# Mutating a minibinder against a Mycolicibacterium MIP18 family-like protein

The surface covered by the binder was the exposed edge of a beta sheet, together with the helix beside it. It belonged to a MIP18 family-like domain-containing protein from Mycolicibacterium, possibly represented here by a single domain.

Target sequence: MFSPVTLTVAGIRDEVLTALHTVTDPEVDRPITELGYVRSILVDDEGVAVHLRLPRADRSPNFAYLVVSDALDAVRDAEIGEVRMLLDDHHQVHVHDHLDRAFAVKAHTAAMQRCVTELVRRDGVPESELCHLTLRDLPPGPGKVALLRRRMSIGLSTCPNSRVMVAEDGRPLTAGHANPIP

Starting binder, 68 residues: RHDILIEEPDDDEVIIFLPDNSVVVLDKGSIDDVEIPVTLGGEPYTLEVSLDDDDDDDKVEARLEKVQ

A model of the two together, with the target as the first chain:
């Protein structure tokens, strides 16, 4: 025996979680769904509301804004209906007019480093070839999605033939200008 | 006064059905005095969810409180 409402909710929940799985914490490089940030999903006749619990105290407001903005975009892209984002204090998060540019650039650099590190680790790509990689060369997954989102947030191209390793202004980096690696 | 229904389809998940057929899905492990804003019949409510550890087993409790 099944309930039509229960089956519909399970389908919507799964679509929401799948979309949220593409959202990563920019400091840990793990999907927020795996990090336990998703507290609840409300499904109503308007659409969905996603309630997030983010690490606090020692995280900047820019971190919260970035993760919430990415989550909102991801679920909206799934075309489930209206999407609302809520944080632990039960207030809806209002999208700000802008993200702090210094933070956005830092987040982009981190996303770029993670993509490159993954290619070295998984595929053994030589360091001399890293500066020639294009976005098309990145395997599909949360790391690529994160980089594309960060690149859009600082106004850089997401064309598939664009270089992975670029300066803040979009210039391709050369071996002598590679990003600092902590 | 409002009737809500709580289902626990597995050890980690709670599903709460509200009177207007809206549904809240929660991870049971994250319930620590959760308050979720909802709208029922055009009126604002707060869905309060907690675990009652005074009973025999951990029991999920939920209630609707109208926002003043």
């Amino acid at each position: 025996m099944f309930s039509p409402v229960t089956l519909t909710v399970a389908g919507i929940r799964d679509e929401v979680l799948t979309a949220l799985h593409t959202v990563t914490d920019p400091e840990v490089d793990r999907p927020i769904t795996e990090l336990g940030y998703v507290r609840s999903i409300l499904v109503d006749d308007e659409g969905v509301a996603v309630h997030l619990r983010l690490p606090r105290a020692d995280r900047s407001p820019n971190f919260a804004y970035l993760v919430v903005s990415d989550a909102l975009d991801a679920v909206r892209d799934a075309e489930i209906g209206e999407v609302r984002m809520l944080l632990d204090d039960h207030h809806q998060v209002h999208v700000h007019d802008h993200l702090d540019r210094a933070f956005a650039v830092k987040a982009h650099t981190a996303a770029m480093q993670r993509c490159v590190t993954e290619l070295v680790r998984r595929d053994g790509v030589p360091e001399s070839e890293l500066c020639h990689l294009t976005l098309r060369d990145l395997p599909p997954g949360p790391g690529k999605v994160a980089l594309l989102r960060r690149r859009m947030s600082i106004g850089l191209s997401t064309c598939p033939n664009s270089r992975v390793m670029v300066a803040e202004d979009g210039r391709p980096l050369t071996a002598g200008h590679a990003n600092p690696i902590p | 006064r409002h009737d809500i229904l709580i289902e626990e389809p597995d050890d980690d998940e709670v599903i709460i059905f509200l009177p207007d057929n809206s549904v809240v899905v929660l991870d049971k492990g994250s319930i620590d005095d959760v308050e979720i804003p909802v709208t029922l019949g055009g009126e604002p409510y707060t869905l309060e969810v907690s675990l009652d550890d005074d009973d025999d087993d951990d029991k999920v409790e939920a209630r609707l409180e109208k926002v003043q």

All structures and outcomes below were computed, and none was confirmed by experiment.

In the starting model, the binder's third strand paired with the target's edge strand through backbone hydrogen bonds, from binder Val23 to target Val43 and from binder Val25 to target Ile41. Each candidate added one mutation to the current lead, initially the starting binder, and was compared with it.

## Ser30 to Leu

Binder Ser30, in a loop, made a backbone hydrogen bond to target Arg39. With leucine there, predicted affinity rose, and this candidate became the current lead. Leu30 kept the hydrogen bond and also rested against target Gly36. Glycine has no side chain, so leucine probably covered exposed backbone that serine was too short to reach.

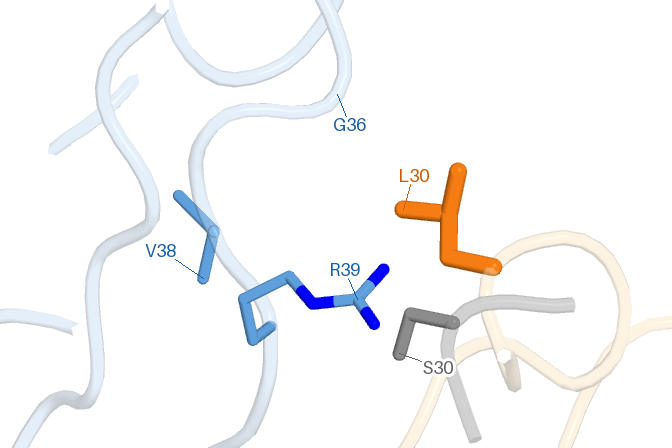
Binder Ser30 to Leu near target Gly36, Val38 and Arg39, with the old side chain gray, the new one orange and target residues blue. The close-ups each come from a single predicted structure, whose polar contacts are dashed; the description keeps to bonds found in a majority of the models.

## Ser22 to His

On the binder's third strand, Ser22 lay against target Asp44. Histidine was inferior by the score. It touched target Leu42 as well as Asp44, so the extra contact did not explain the result, though the ring may have been awkward to fit here.

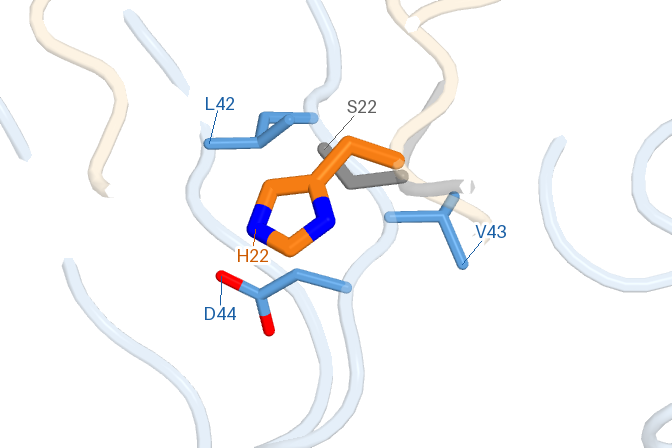
Binder Ser22 to His beside target Leu42, Val43 and Asp44.

## Val25 to His

Besides its backbone bond to target Ile41, binder Val25 touched Arg13 on the target's helix. The modelled interaction got weaker with histidine. His25 kept both contacts and reached target Val9, but partly burying a polar ring in these greasy surroundings probably cost more than it returned.

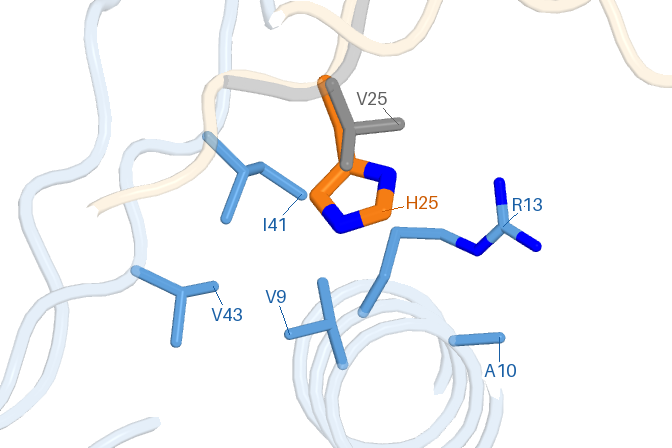
Binder Val25 to His among target Val9, Ala10, Arg13, Ile41 and Val43.

## Leu30 to Lys

Binder Leu30 covered target Gly36 and bonded through its backbone to target Arg39. Predicted affinity fell sharply with lysine, and the model could no longer place the binder reliably. A positive charge near Arg39, in place of a hydrophobic contact, was a plausible cause.

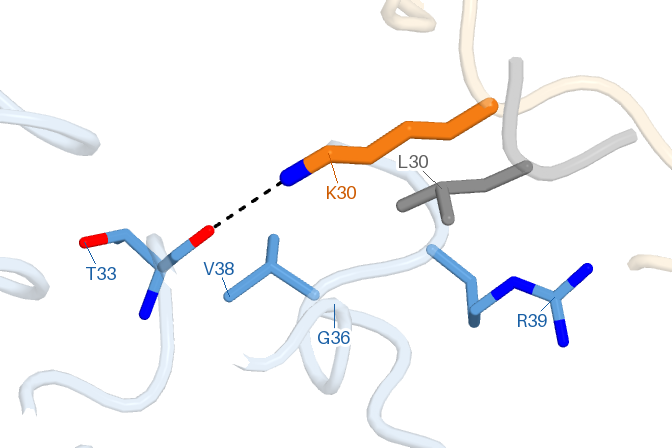
Binder Leu30 to Lys near target Thr33, Gly36, Val38 and Arg39.

## Pro37 to Ile

Pro37, in the binder's fourth strand, leaned on target Leu86. Isoleucine was expected to hurt badly, and the binder's position became uncertain. Since both residues are nonpolar, proline's shape or its restraint on the backbone may have been what mattered.

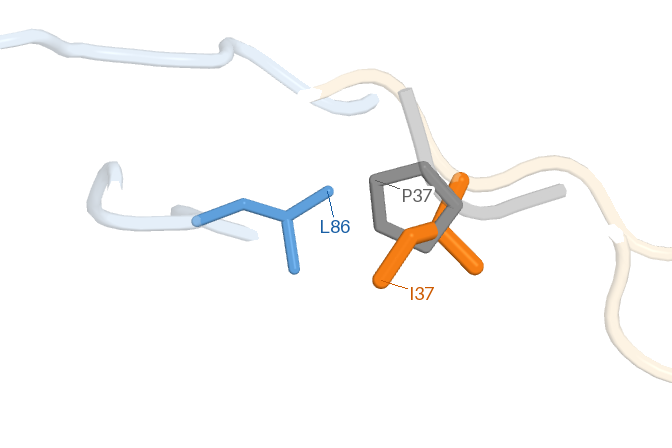
Binder Pro37 to Ile near target Leu86, with the variant laid onto the earlier design's pose.

## Val23 to Ile

Binder Val23 touched target Val9 while pairing with the backbone of target Val43. The isoleucine candidate came out inferior by the score. Its contacts were the same and offered no explanation, although there may have been little room for another carbon.

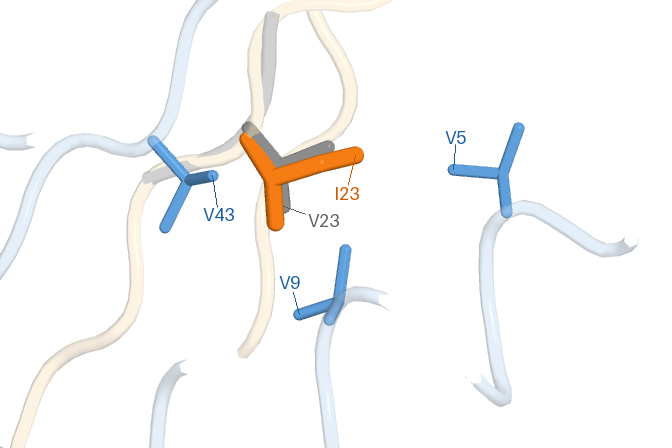
Binder Val23 to Ile beside target Val5, Val9 and Val43.

## Val25 to Phe

The current lead still had binder Val25, touching target Arg13 and bonded to the backbone of target Ile41. Phenylalanine made the modelled interaction stronger and was carried forward.

Phe25 retained those contacts and added target Val9, Ala10 and Val43, while binder Val38 picked up target Leu42. The ring apparently filled a hydrophobic space between helix and strand. Histidine's poorer showing suggested that a ring also had to be nonpolar to suit this spot.

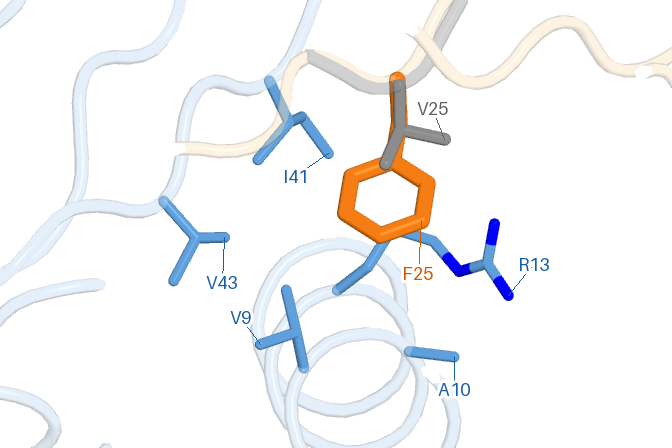
Binder Val25 to Phe among target Val9, Ala10, Arg13, Ile41 and Val43.

## Phe25 to Gln

Binder Phe25 sat among target Val9, Ala10, Arg13 and Val43, with its backbone paired to Ile41. Glutamine brought a large drop in predicted affinity and left no dependable binding arrangement. As with histidine, a polar group seemed poorly suited to this hydrophobic space.

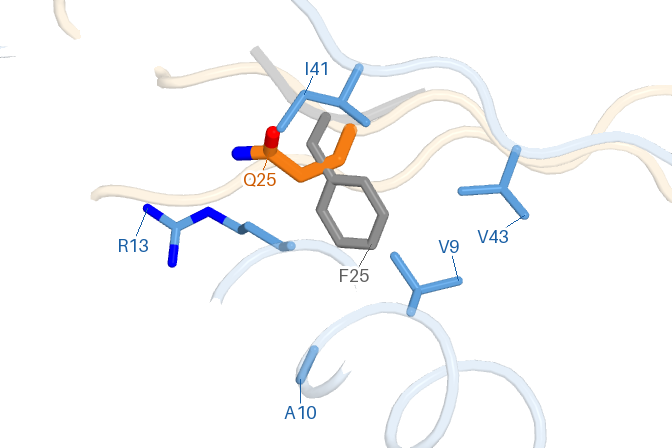
Binder Phe25 to Gln among target Val9, Ala10, Arg13, Ile41 and Val43.

## Glu13 to Trp

Glu13, on the binder's second strand, formed a salt bridge with target Arg13. The mutation to tryptophan was expected to hurt. Trp13 lay against target Arg13 and Leu17, but the salt bridge was gone, as were the contacts of binder Leu26 with target Ser40 and binder Val38 with target Leu42. The new packing probably could not repay those losses.

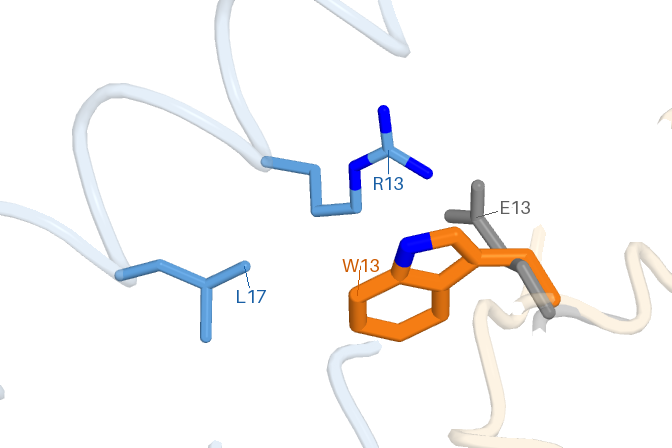
Binder Glu13 to Trp beside target Arg13 and Leu17.

## Ile36 to Val

Ile36, on the binder's fourth strand, only grazed target Ser40 and His51. Valine left predicted affinity essentially unchanged and was not adopted. It grazed the same residues, suggesting that the missing carbon had contributed little. Binder Val34 lost touch with target Arg39, and binder Val38 with target Leu42, at no evident cost.

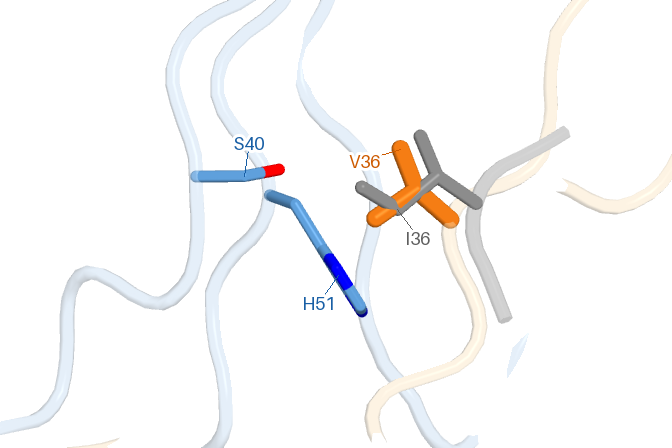
Binder Ile36 to Val near target Ser40 and His51.

## Leu18 to Phe

Binder Leu18, in the second strand, had only a faint contact with target Leu42. With phenylalanine, the modelled interaction weakened. Phe18 made no consistent contact with the target, and binder Val38 lost Leu42. The ring may have disturbed the binder's own packing, but the contacts did not settle the cause.

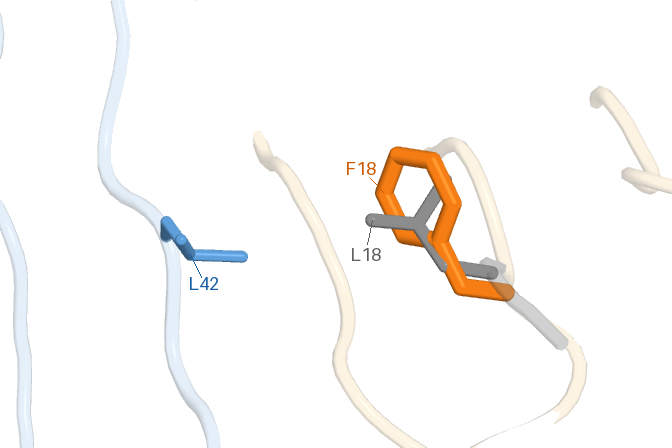
Binder Leu18 to Phe near target Leu42.

## Ile36 to Phe

Binder Ile36, still just brushing target Ser40 and His51, was next replaced with phenylalanine. This candidate was inferior by the score, even though Phe36 made fuller contact with both residues. Given the neutral result with valine, this fairly polar patch perhaps tolerated modest side chains better than a bulky ring.

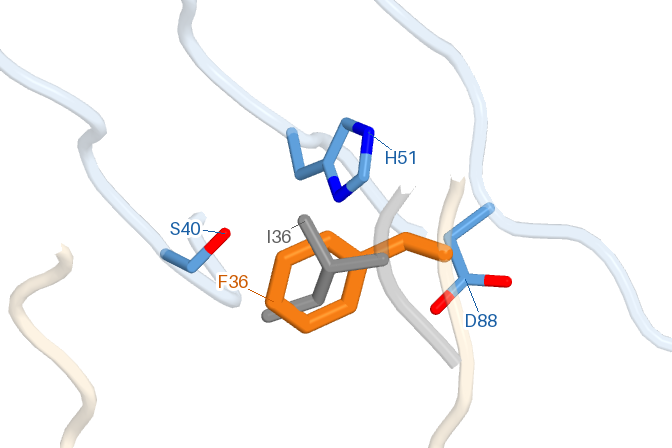
Binder Ile36 to Phe near target Ser40, His51 and Asp88.

## Glu7 to Arg

Glu7, on the binder's first strand, touched target Phe2. Reversing its charge was expected neither to help nor to hurt, so the current lead stayed. Arg7 only skimmed target Met1, and binder Val38 again lost target Leu42. Contact with the target's N-terminus seemed to matter little.

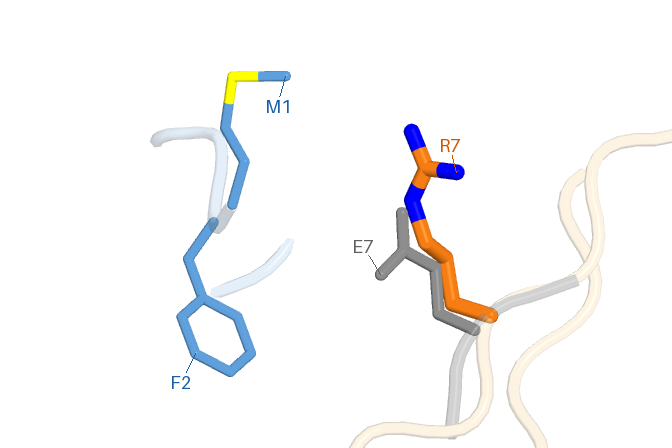
Binder Glu7 to Arg near target Met1 and Phe2.

## Leu26 to Asp

Leu26, in the binder's third strand, rested on target Ser40. Predicted affinity fell steeply with aspartate, and the model found no convincing placement for the binder. Aspartate is charged and a poor strand former, so it may have both removed packing and unsettled the strand pairing.

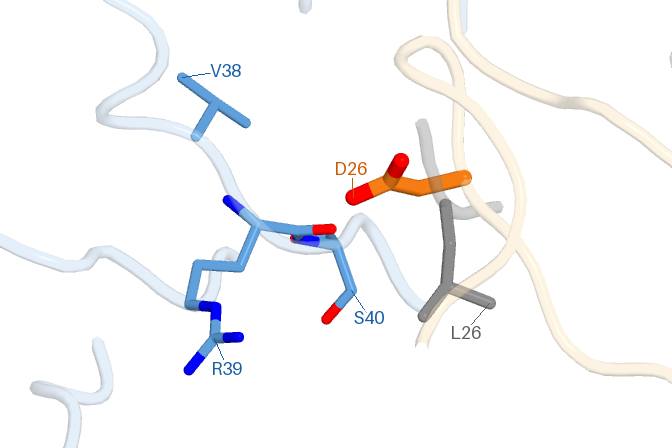
Binder Leu26 to Asp near target Val38, Arg39 and Ser40, with the variant laid onto the earlier design's pose.

## Val24 to Tyr

Binder Val24 lay against target Leu42, in the middle of the paired strand. Tyrosine made the modelled interaction much weaker. Tyr24 still touched Leu42, but binder Val34, Pro37 and Val38 lost their respective contacts with target Arg39, Leu86 and Leu42. The large ring probably pushed that part of the binder away from the target.

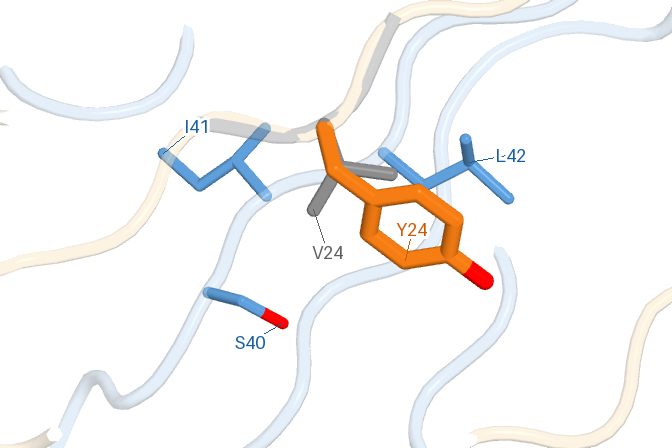
Binder Val24 to Tyr beside target Ser40, Ile41 and Leu42.

## Val34 to Glu

Val34, on the binder's fourth strand, touched target Arg39. Glutamate was expected to help, and this candidate became the current lead. Glu34 kept that contact and formed salt bridges with target Arg39 and Arg53, while binder Ile36 settled more closely against target Ser40. A negative charge likely suited these arginines better than valine's nonpolar side chain.

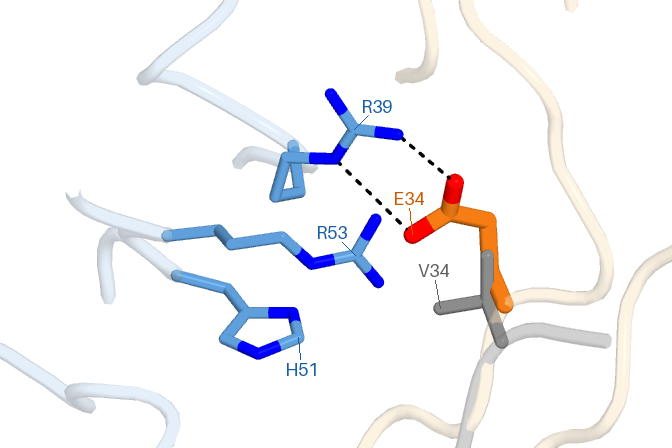
Binder Val34 to Glu near target Arg39, His51 and Arg53.

## The resulting design

The best design combined Ser30 to Leu, Val25 to Phe and Val34 to Glu. It was far superior to the starting binder by the score, and its interface was predicted with confidence.

Final binder: RHDILIEEPDDDEVIIFLPDNSVVFLDKGLIDDEEIPVTLGGEPYTLEVSLDDDDDDDKVEARLEKVQ

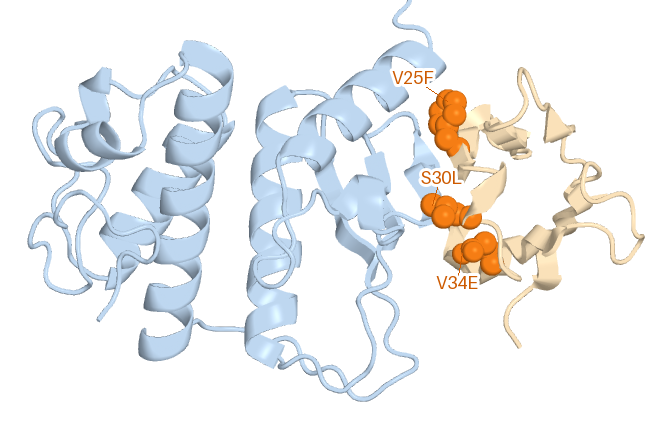
The whole final complex, with the target pale blue, the binder pale orange and the side chains that differ from the start as orange spheres.

## What this target wanted from a binder

The predictions favored a binder strand paired with target Ile41 and Val43, with a large nonpolar ring at binder position 25 filling the space beside target Val9, Ala10, Arg13 and Val43. Along the same strand, they preferred the compact Ser22, Val23 and Val24 to the larger residues tried, and Leu26 to aspartate.

Around that core, they favored leucine at binder position 30 over target Gly36, and proline at position 37. Glutamates at binder positions 13 and 34 suited the target's arginines, the former pairing with Arg13 and the latter with Arg39 and Arg53. Binder position 7 tolerated a charge reversal, and position 36 accepted isoleucine or valine.

The changes to avoid, by these predictions, were polar side chains at binder position 25, lysine at 30, aspartate at 26, isoleucine at 37, and bulky rings at 13, 18, 22, 24 or 36. Added contact tended to improve the modelled interaction only where the side chain's size and chemistry matched the surface it faced.